Designing a minibinder against a Methanospirillum PilT protein-like protein

The target was a PilT protein-like protein from Methanospirillum, possibly a single domain of it. The site spanned a helix and its preceding loop, a neighboring tyrosine-bearing helix, and the C-terminal strand and tail.

Target sequence: MNIFIDSNILIFANLGDSPEYPIVRSIIHDYVENDARFIINSIIVSEVHYKLRKFLGSEESEKRMIKILNSSHITYLPIDNSTILRAIGLSNRQNVMTNDAIIGQHALDVESDGILTDNYRDFKKIPELHVIGIC

Starting 90-residue binder: SKKPLLDVEVPISLKTLIRYVKRLAEKMEDDNADPVIEILEELLESGDHTATIRQVVYEDDDKDEFIVVNTITVTDPEGGTQVFEVELVQ

In silico complex, binder last:
């Protein structure tokens, strides 16, 4: 299974004071135990770093981001120009926030198994995207 | 015959659990979580309770819906238990 992991899931998994932390870490562990590979892109990296820096400060957030990007269970994929152009159209037609549209369109364009998110309502607006809602 | 997509169970502090259920309540269109929150807050004030949360996620075969079932078990210091269920349909 090759599945996108939404920014909030990674954020919760790295903030021990978040109420979702114990559940989300258990869910990630279960996926890894079943040989899942998580996909992230530059939008997800940007959103995760922004929040981790806000809550943990610059030094700790950088250490966490390096650990995420070096994880053997996480694959970084770059977003190409055609994905962004399709995502802008998708955002306007389906009234989806720009970052979510880019993430969802990327998940479709690379033929992933879908996206794992706590924000099912927003991602379900994207046609043909398999959305696994948790939390 | 539904098959769960995931089934996880973890210990959680009662304080953290209350914060989690409040966030679930923000996603719900009804007040089903409010009575659970009130009881959990009373239990937090009354003693050193421990808790577990079990999350089971189902996908409806014929619909684009997920059902998230959170089963909460709270244990008092003397070993008595109370069980609550909070369901989110997405």
């Amino acid at each position: 299974m090759n599945i996108f992991i939404d920014s909030n899931i990674l954020i919760f998994a790295n903030l021990g004071d978040s109420p979702e932390y114990p559940i989300v870490r258990s869910i990630i562990h279960d996926y890894v135990e079943n040989d899942a590979r998580f996909i992230i892109n530059s939008i997800i990296v940007s959103e995760v770093h922004y929040k981790l820096r806000k809550f943990l400060g610059s030094e700790e957030s950088e250490k966490r981001m390096i650990k995420i990007l070096n994880s053997s269970h996480i694959t970084y994929l770059p977003i190409d120009n055609s994905t962004i152009l399709r995502a802008i159209g998708l955002s306007n037609r389906q009234n989806v926030m720009t970052n979510d549209a880019i993430i969802g369109q990327h998940a479709l364009d690379v033929e992933s198994d879908g996206i794992l998110t706590d924000n099912y309502r927003d991602f379900k607006k994207i046609p043909e995207l398999h959305v696994i809602g948790i939390c | 015959s539904k098959k769960p997509l995931l089934d996880v169970e973890v210990p959680i502090s009662l304080k953290t659990l209350i914060r989690y259920v409040k966030r679930l309540a923000e996603k719900m269109e009804d007040d089903n979580a409010d009575p659970v929150i009130e009881i959990l807050e009373e239990l937090l004030e009354s003693g050193d309770h421990t808790a577990t949360i079990r999350q089971v996620v189902y996908e409806d075969d014929d619909k684009d819906e997920f059902i998230v079932v959170n089963t909460i078990t709270v244990t008092d210091p003397e070993g008595g238990t109370q069980v609550f269920e909070v369901e989110l349909v997405q």

All structures and outcomes here came from computational prediction and assessment of the interface, not from measurement. Each variant was compared with the parent, the best design up to that point. Mutations were always in the binder, and target residues are identified as such.

The first variant combined V8H and R19A. V8, in the first strand, lay against target S26, I27 and D30, while R19, in the helix, touched target P19 and hydrogen-bonded to the target's D17 backbone. The predicted effect on binding was strongly unfavorable. No reliable pose emerged, perhaps because a nonpolar contact and a hydrogen bond were disturbed together.

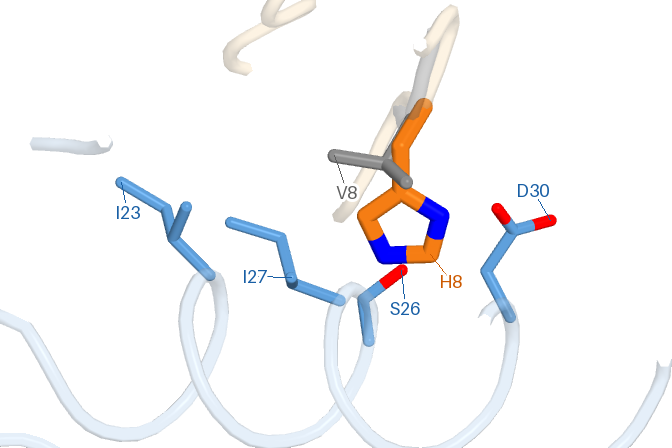
V8H overlaid on the parent's pose, with the old side chain gray, the new one orange, and target I23, S26, I27 and D30 blue. The close-ups each come from a single predicted structure, whose polar contacts are dashed; the text follows the consensus of the predictions, so the two can differ.

V10N and T16Y changed residues that rested on target P22 and I23, and on target P19, respectively. This variant was expected to be far less able to bind. Its placement was uncertain; asparagine may have been too polar for this surface, or tyrosine too large.

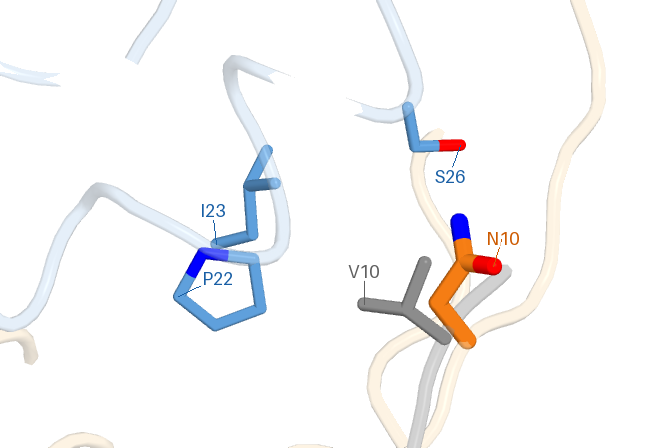
V10N overlaid on the parent's pose, near target P22, I23 and S26.

V8E returned to the valine on the target helix, alongside V57H, where the second strand grazed target G133. Predicted binding was much weaker. The pose shifted and E8 kept no stable contact, while H57 still grazed G133. A carboxylate probably suited neither greasy I27 nor acidic D30 on the target.

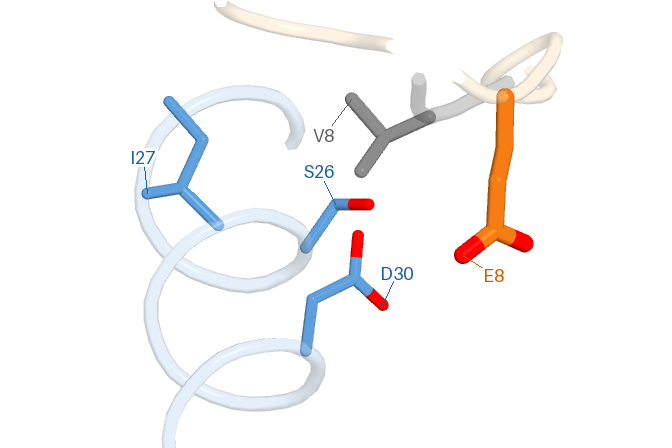
V8E beside target S26, I27 and D30.

V10Y, T16Y and R23Y replaced residues lining target P19 to I23, including the arginine that formed a salt bridge with target E20. The result was predicted to be a far poorer binder, with no dependable pose. Crowding or the missing charge pair could have been responsible.

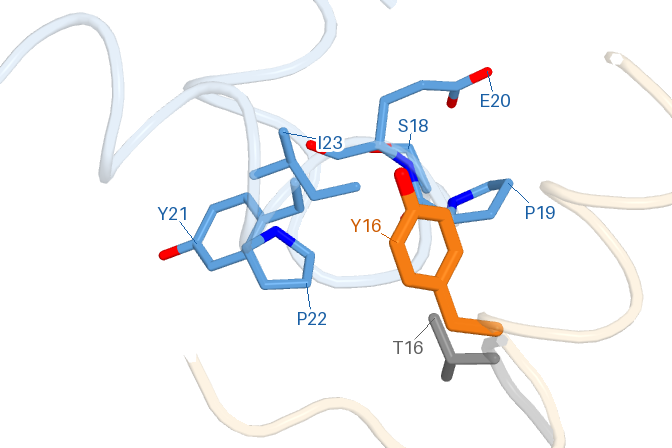
T16Y overlaid on the parent's pose, near target S18 to I23.

D64N and Q90N altered a light contact and a closer one with target Y120. The computed effect was very unfavorable. N90 hydrogen-bonded to target R121 and N64 brushed target K124, but V8, T16 and I53 lost contacts across the interface. These distant losses had no obvious local explanation.

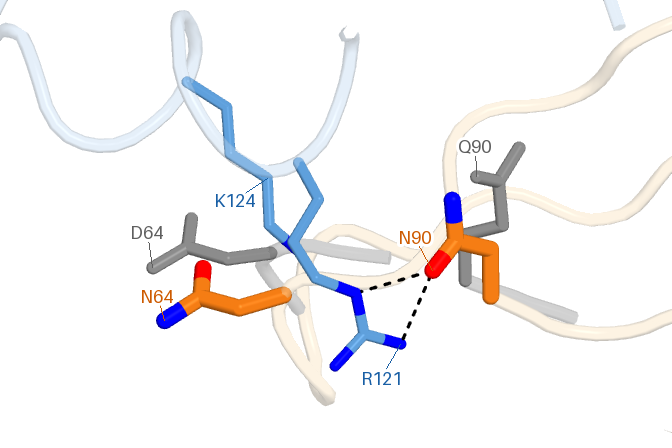
Q90N and D64N near target R121 and K124, with the old binder overlaid on the new pose.

R19Q, I53K and E65Q came next. R19 held the target's D17 backbone, I53 sat on target I23, and E65 skimmed target Y120. The variant was predicted to bind much less well and could not be placed reliably. Burying lysine against isoleucine was one plausible cost.

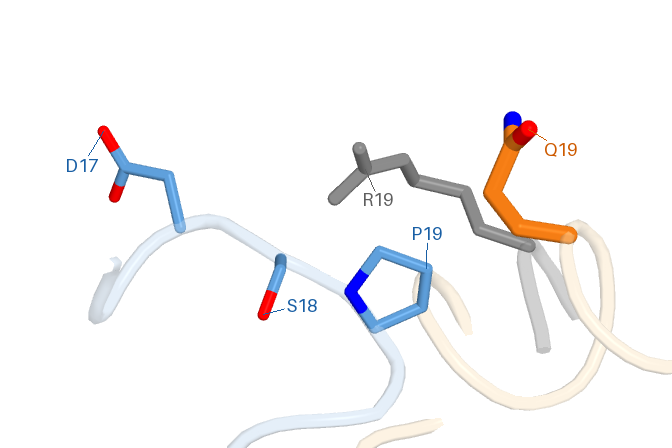
R19Q overlaid on the parent's pose, near target D17, S18 and P19.

Q55D was paired with F66L. Q55 hydrogen-bonded to the target's C135 backbone, and F66, in the third strand, covered target Y120, V131 and I132. Modelled binding was far weaker, and the pose was unresolved. Aspartate, being short and negative, may have been ill suited to the end of the target chain.

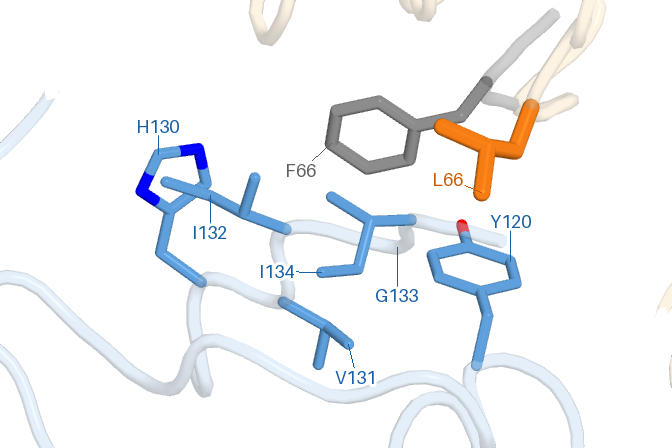
F66L overlaid on the parent's pose, near target Y120 and H130 to I134.

F66L was then paired with L5Q, at a first-strand position without stable target contact. This was predicted to give a better binder, and it became the parent. Q5 hydrogen-bonded to the target's V131 backbone and touched I132, while L66 lay on target Y120 and G133. Glutamine may have helped by satisfying an exposed strand edge. Leucine was evidently tolerated at 66, which cast suspicion on Q55D in the previous variant.

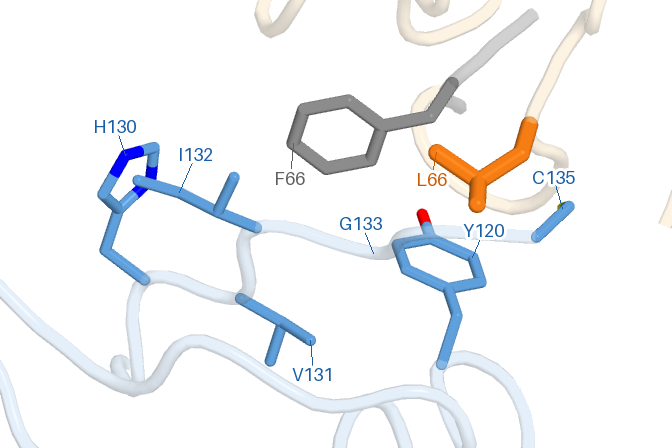
F66L beside target Y120, H130 to G133, and C135.

Q55T and E59W followed. Q55 now only brushed target I23 and C135, but E59 hydrogen-bonded to target Y120 and formed a salt bridge with target K124. The prediction was strongly unfavorable, with no trustworthy pose. Tryptophan could not have preserved that charge pair, a likely contributor.

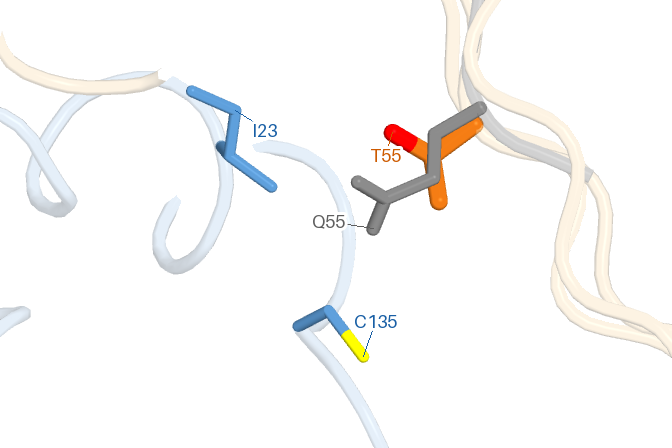
Q55T overlaid on the parent's pose, near target I23 and C135.

Q5V and R23Y replaced the residues bonded to the target's V131 backbone and E20 side chain. The variant was expected to be much less able to bind. It had no convincing pose, possibly because valine has no side-chain hydrogen bond to offer and tyrosine no positive charge.

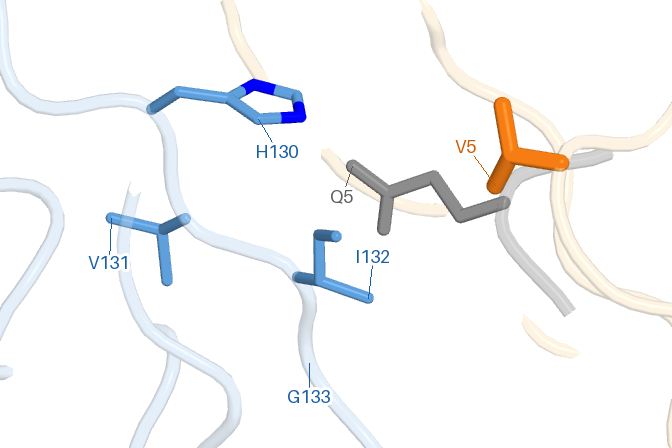
Q5V overlaid on the parent's pose, near target H130 to G133.

L6I changed a leucine lying on target I27 and I134, and T52V a threonine with no lasting target contact. Predicted binding was stronger, and both mutations were carried forward. I6 also reached target I132, Q5 gained a backbone hydrogen bond to target Y31, and V52 stayed clear. Isoleucine may have fitted this hydrophobic patch better, and both new residues favor strands.

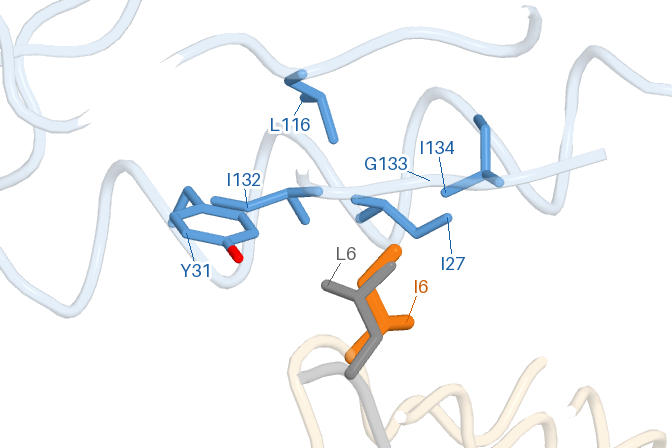
L6I among target I27, Y31, L116 and I132 to I134.

E9Q, Q55H and E59D were tried together. E9 grazed target S26, Q55 grazed target I23 and I27, and E59 engaged target Y120 and K124. The combination was predicted to make a better binder and became the parent. H55 rested on target I23 and hydrogen-bonded to the target's I134 backbone, D59 kept the glutamate's partners, and Q9 remained peripheral. Elsewhere, E29 gained a salt bridge with target R121. Histidine's dual role was a plausible benefit, though it was not isolated.

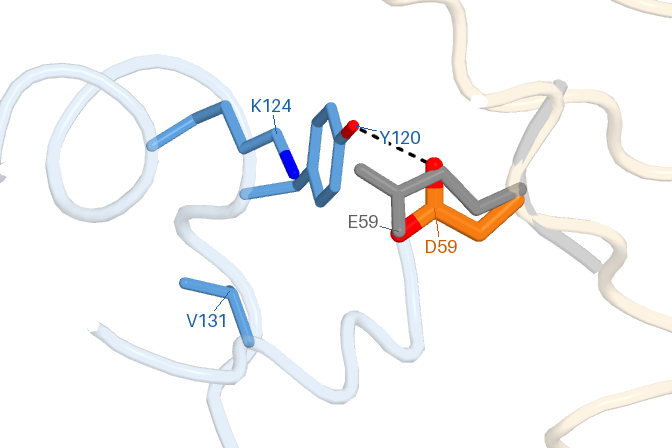
E59D beside target Y120, K124 and V131.

R19K, K27R and L66E changed the residues hydrogen-bonded to target D17 and N119 and the leucine on target Y120, G133 and C135. The computed effect was highly unfavorable. K19 lost the D17 bond, R27 switched to target E20, and E66 bonded to the target's G133 backbone but left C135. The Q5 bond to target V131 also disappeared. Keeping the positive charges apparently did not suffice.

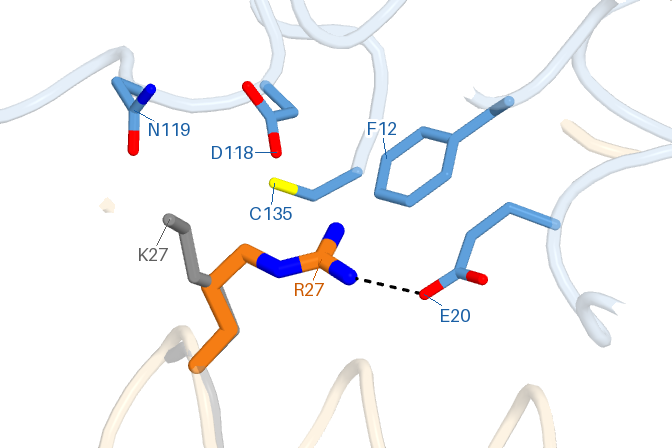
K27R among target F12, E20, D118, N119 and C135.

L66E was next combined with M28F, at a helix position touching target C135. The variant was predicted to be less able to bind. F28 kept that contact and E66 again bonded to target G133, but the links from Q5 to target V131, K27 to target N119 and E29 to target R121 were lost. Glutamate's hydrogen bond may not have repaid the cost of burying a charge.

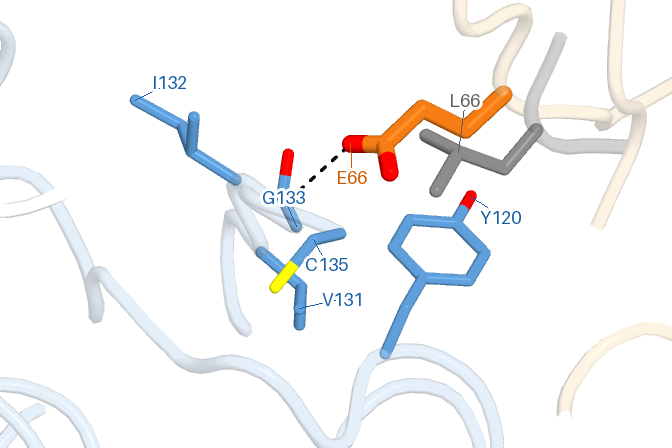
L66E beside target Y120, V131 to G133, and C135.

L24W enlarged another helix residue on target C135, and D64F replaced an aspartate skimming target Y120 and K124. Modelled binding was much weaker. W24 still touched C135 and F64 made no stable contact, but the pose moved and Q5 lost its hold on target Y31, V131 and I132. Tryptophan may have been too bulky beside the tail.

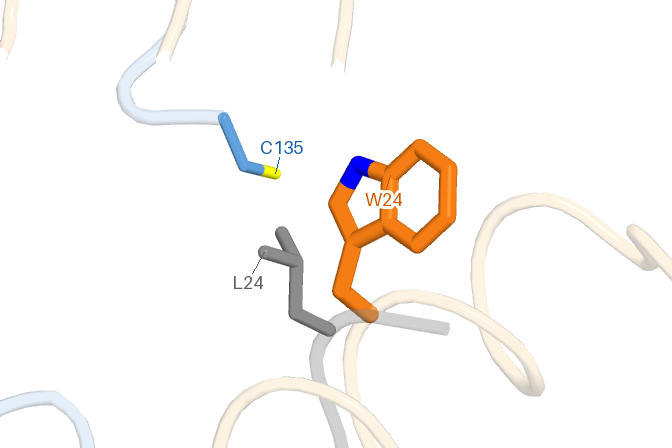
L24W beside target C135.

V10M, R23H and E65Q altered the valine on target P22 and I23, the salt bridge to target E20, and a glancing contact with target Y120. A far poorer binder was predicted. M10 and Q65 kept their partners and H23 hydrogen-bonded to E20, but I12, T16 and R19 no longer lay against the target's prolines. Losing the charge pair or lengthening residue 10 may have loosened this end.

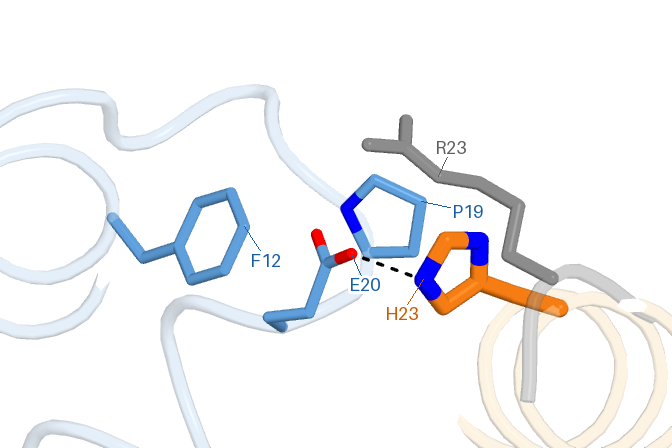
R23H near target F12, P19 and E20.

D64T, L66Y and Q90R changed residues around target Y120 and R121, with L66 also touching target G133 and C135. The predicted effect was unfavorable. T64 had no stable contact, Y66 hydrogen-bonded to the target's C135 backbone, and Q5 lost target V131 and I132. R90 sat close to target R121, where like charges probably repelled.

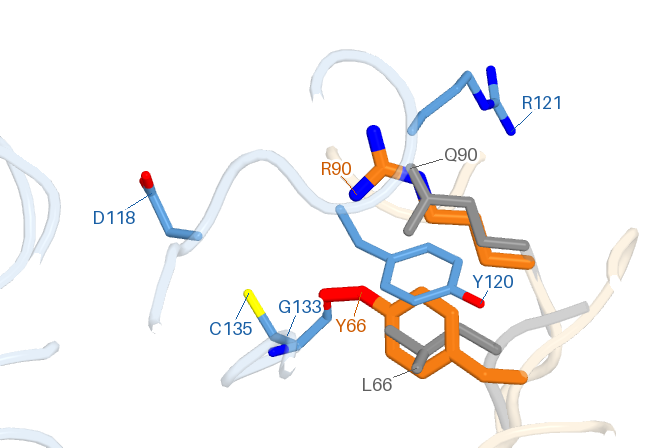
L66Y and Q90R near target D118, Y120, R121, G133 and C135.

The best design overall carried L5Q, L6I, E9Q, T52V, Q55H, E59D and F66L. It was predicted to bind far better than the start, with a confidently modelled interface.

Final sequence: SKKPQIDVQVPISLKTLIRYVKRLAEKMEDDNADPVIEILEELLESGDHTAVIRHVVYDDDDKDELIVVNTITVTDPEGGTQVFEVELVQ

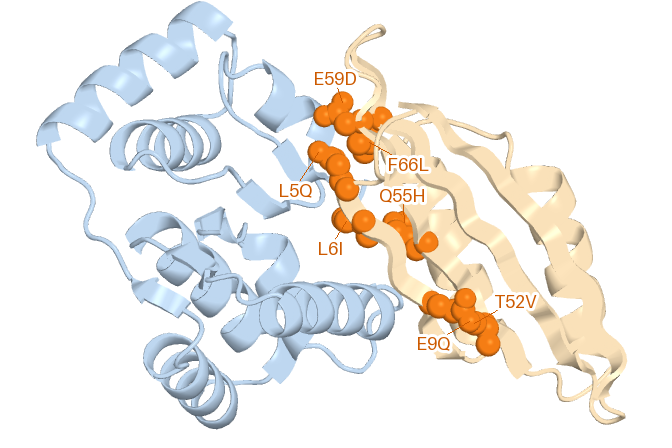
The final complex, with the target pale blue, the binder pale orange, and side chains differing from the start as orange spheres.

The predictions favored compact hydrophobic side chains at binder positions 6, 8, 10, 12 and 53, covering target P22, I23 and I27, with T16 and Y20 on target P19. Along the target's final strand and tail, they favored backbone hydrogen bonds from Q5 and H55, supported by moderately sized nonpolar residues at 24, 28, 57 and 66. Around the rim, the favored design placed R19 at target D17, R23 at target E20, K27 at target N119, E29 at target R121, and an acid at 59 by target Y120 and K124.

Since every variant carried several mutations, individual preferences remained inferences. The predictions argued against polar or charged residues on the hydrophobic patches, large aromatics replacing smaller residues, positive charge beside target R121, and changes that cost Q5 its hold on the target strand.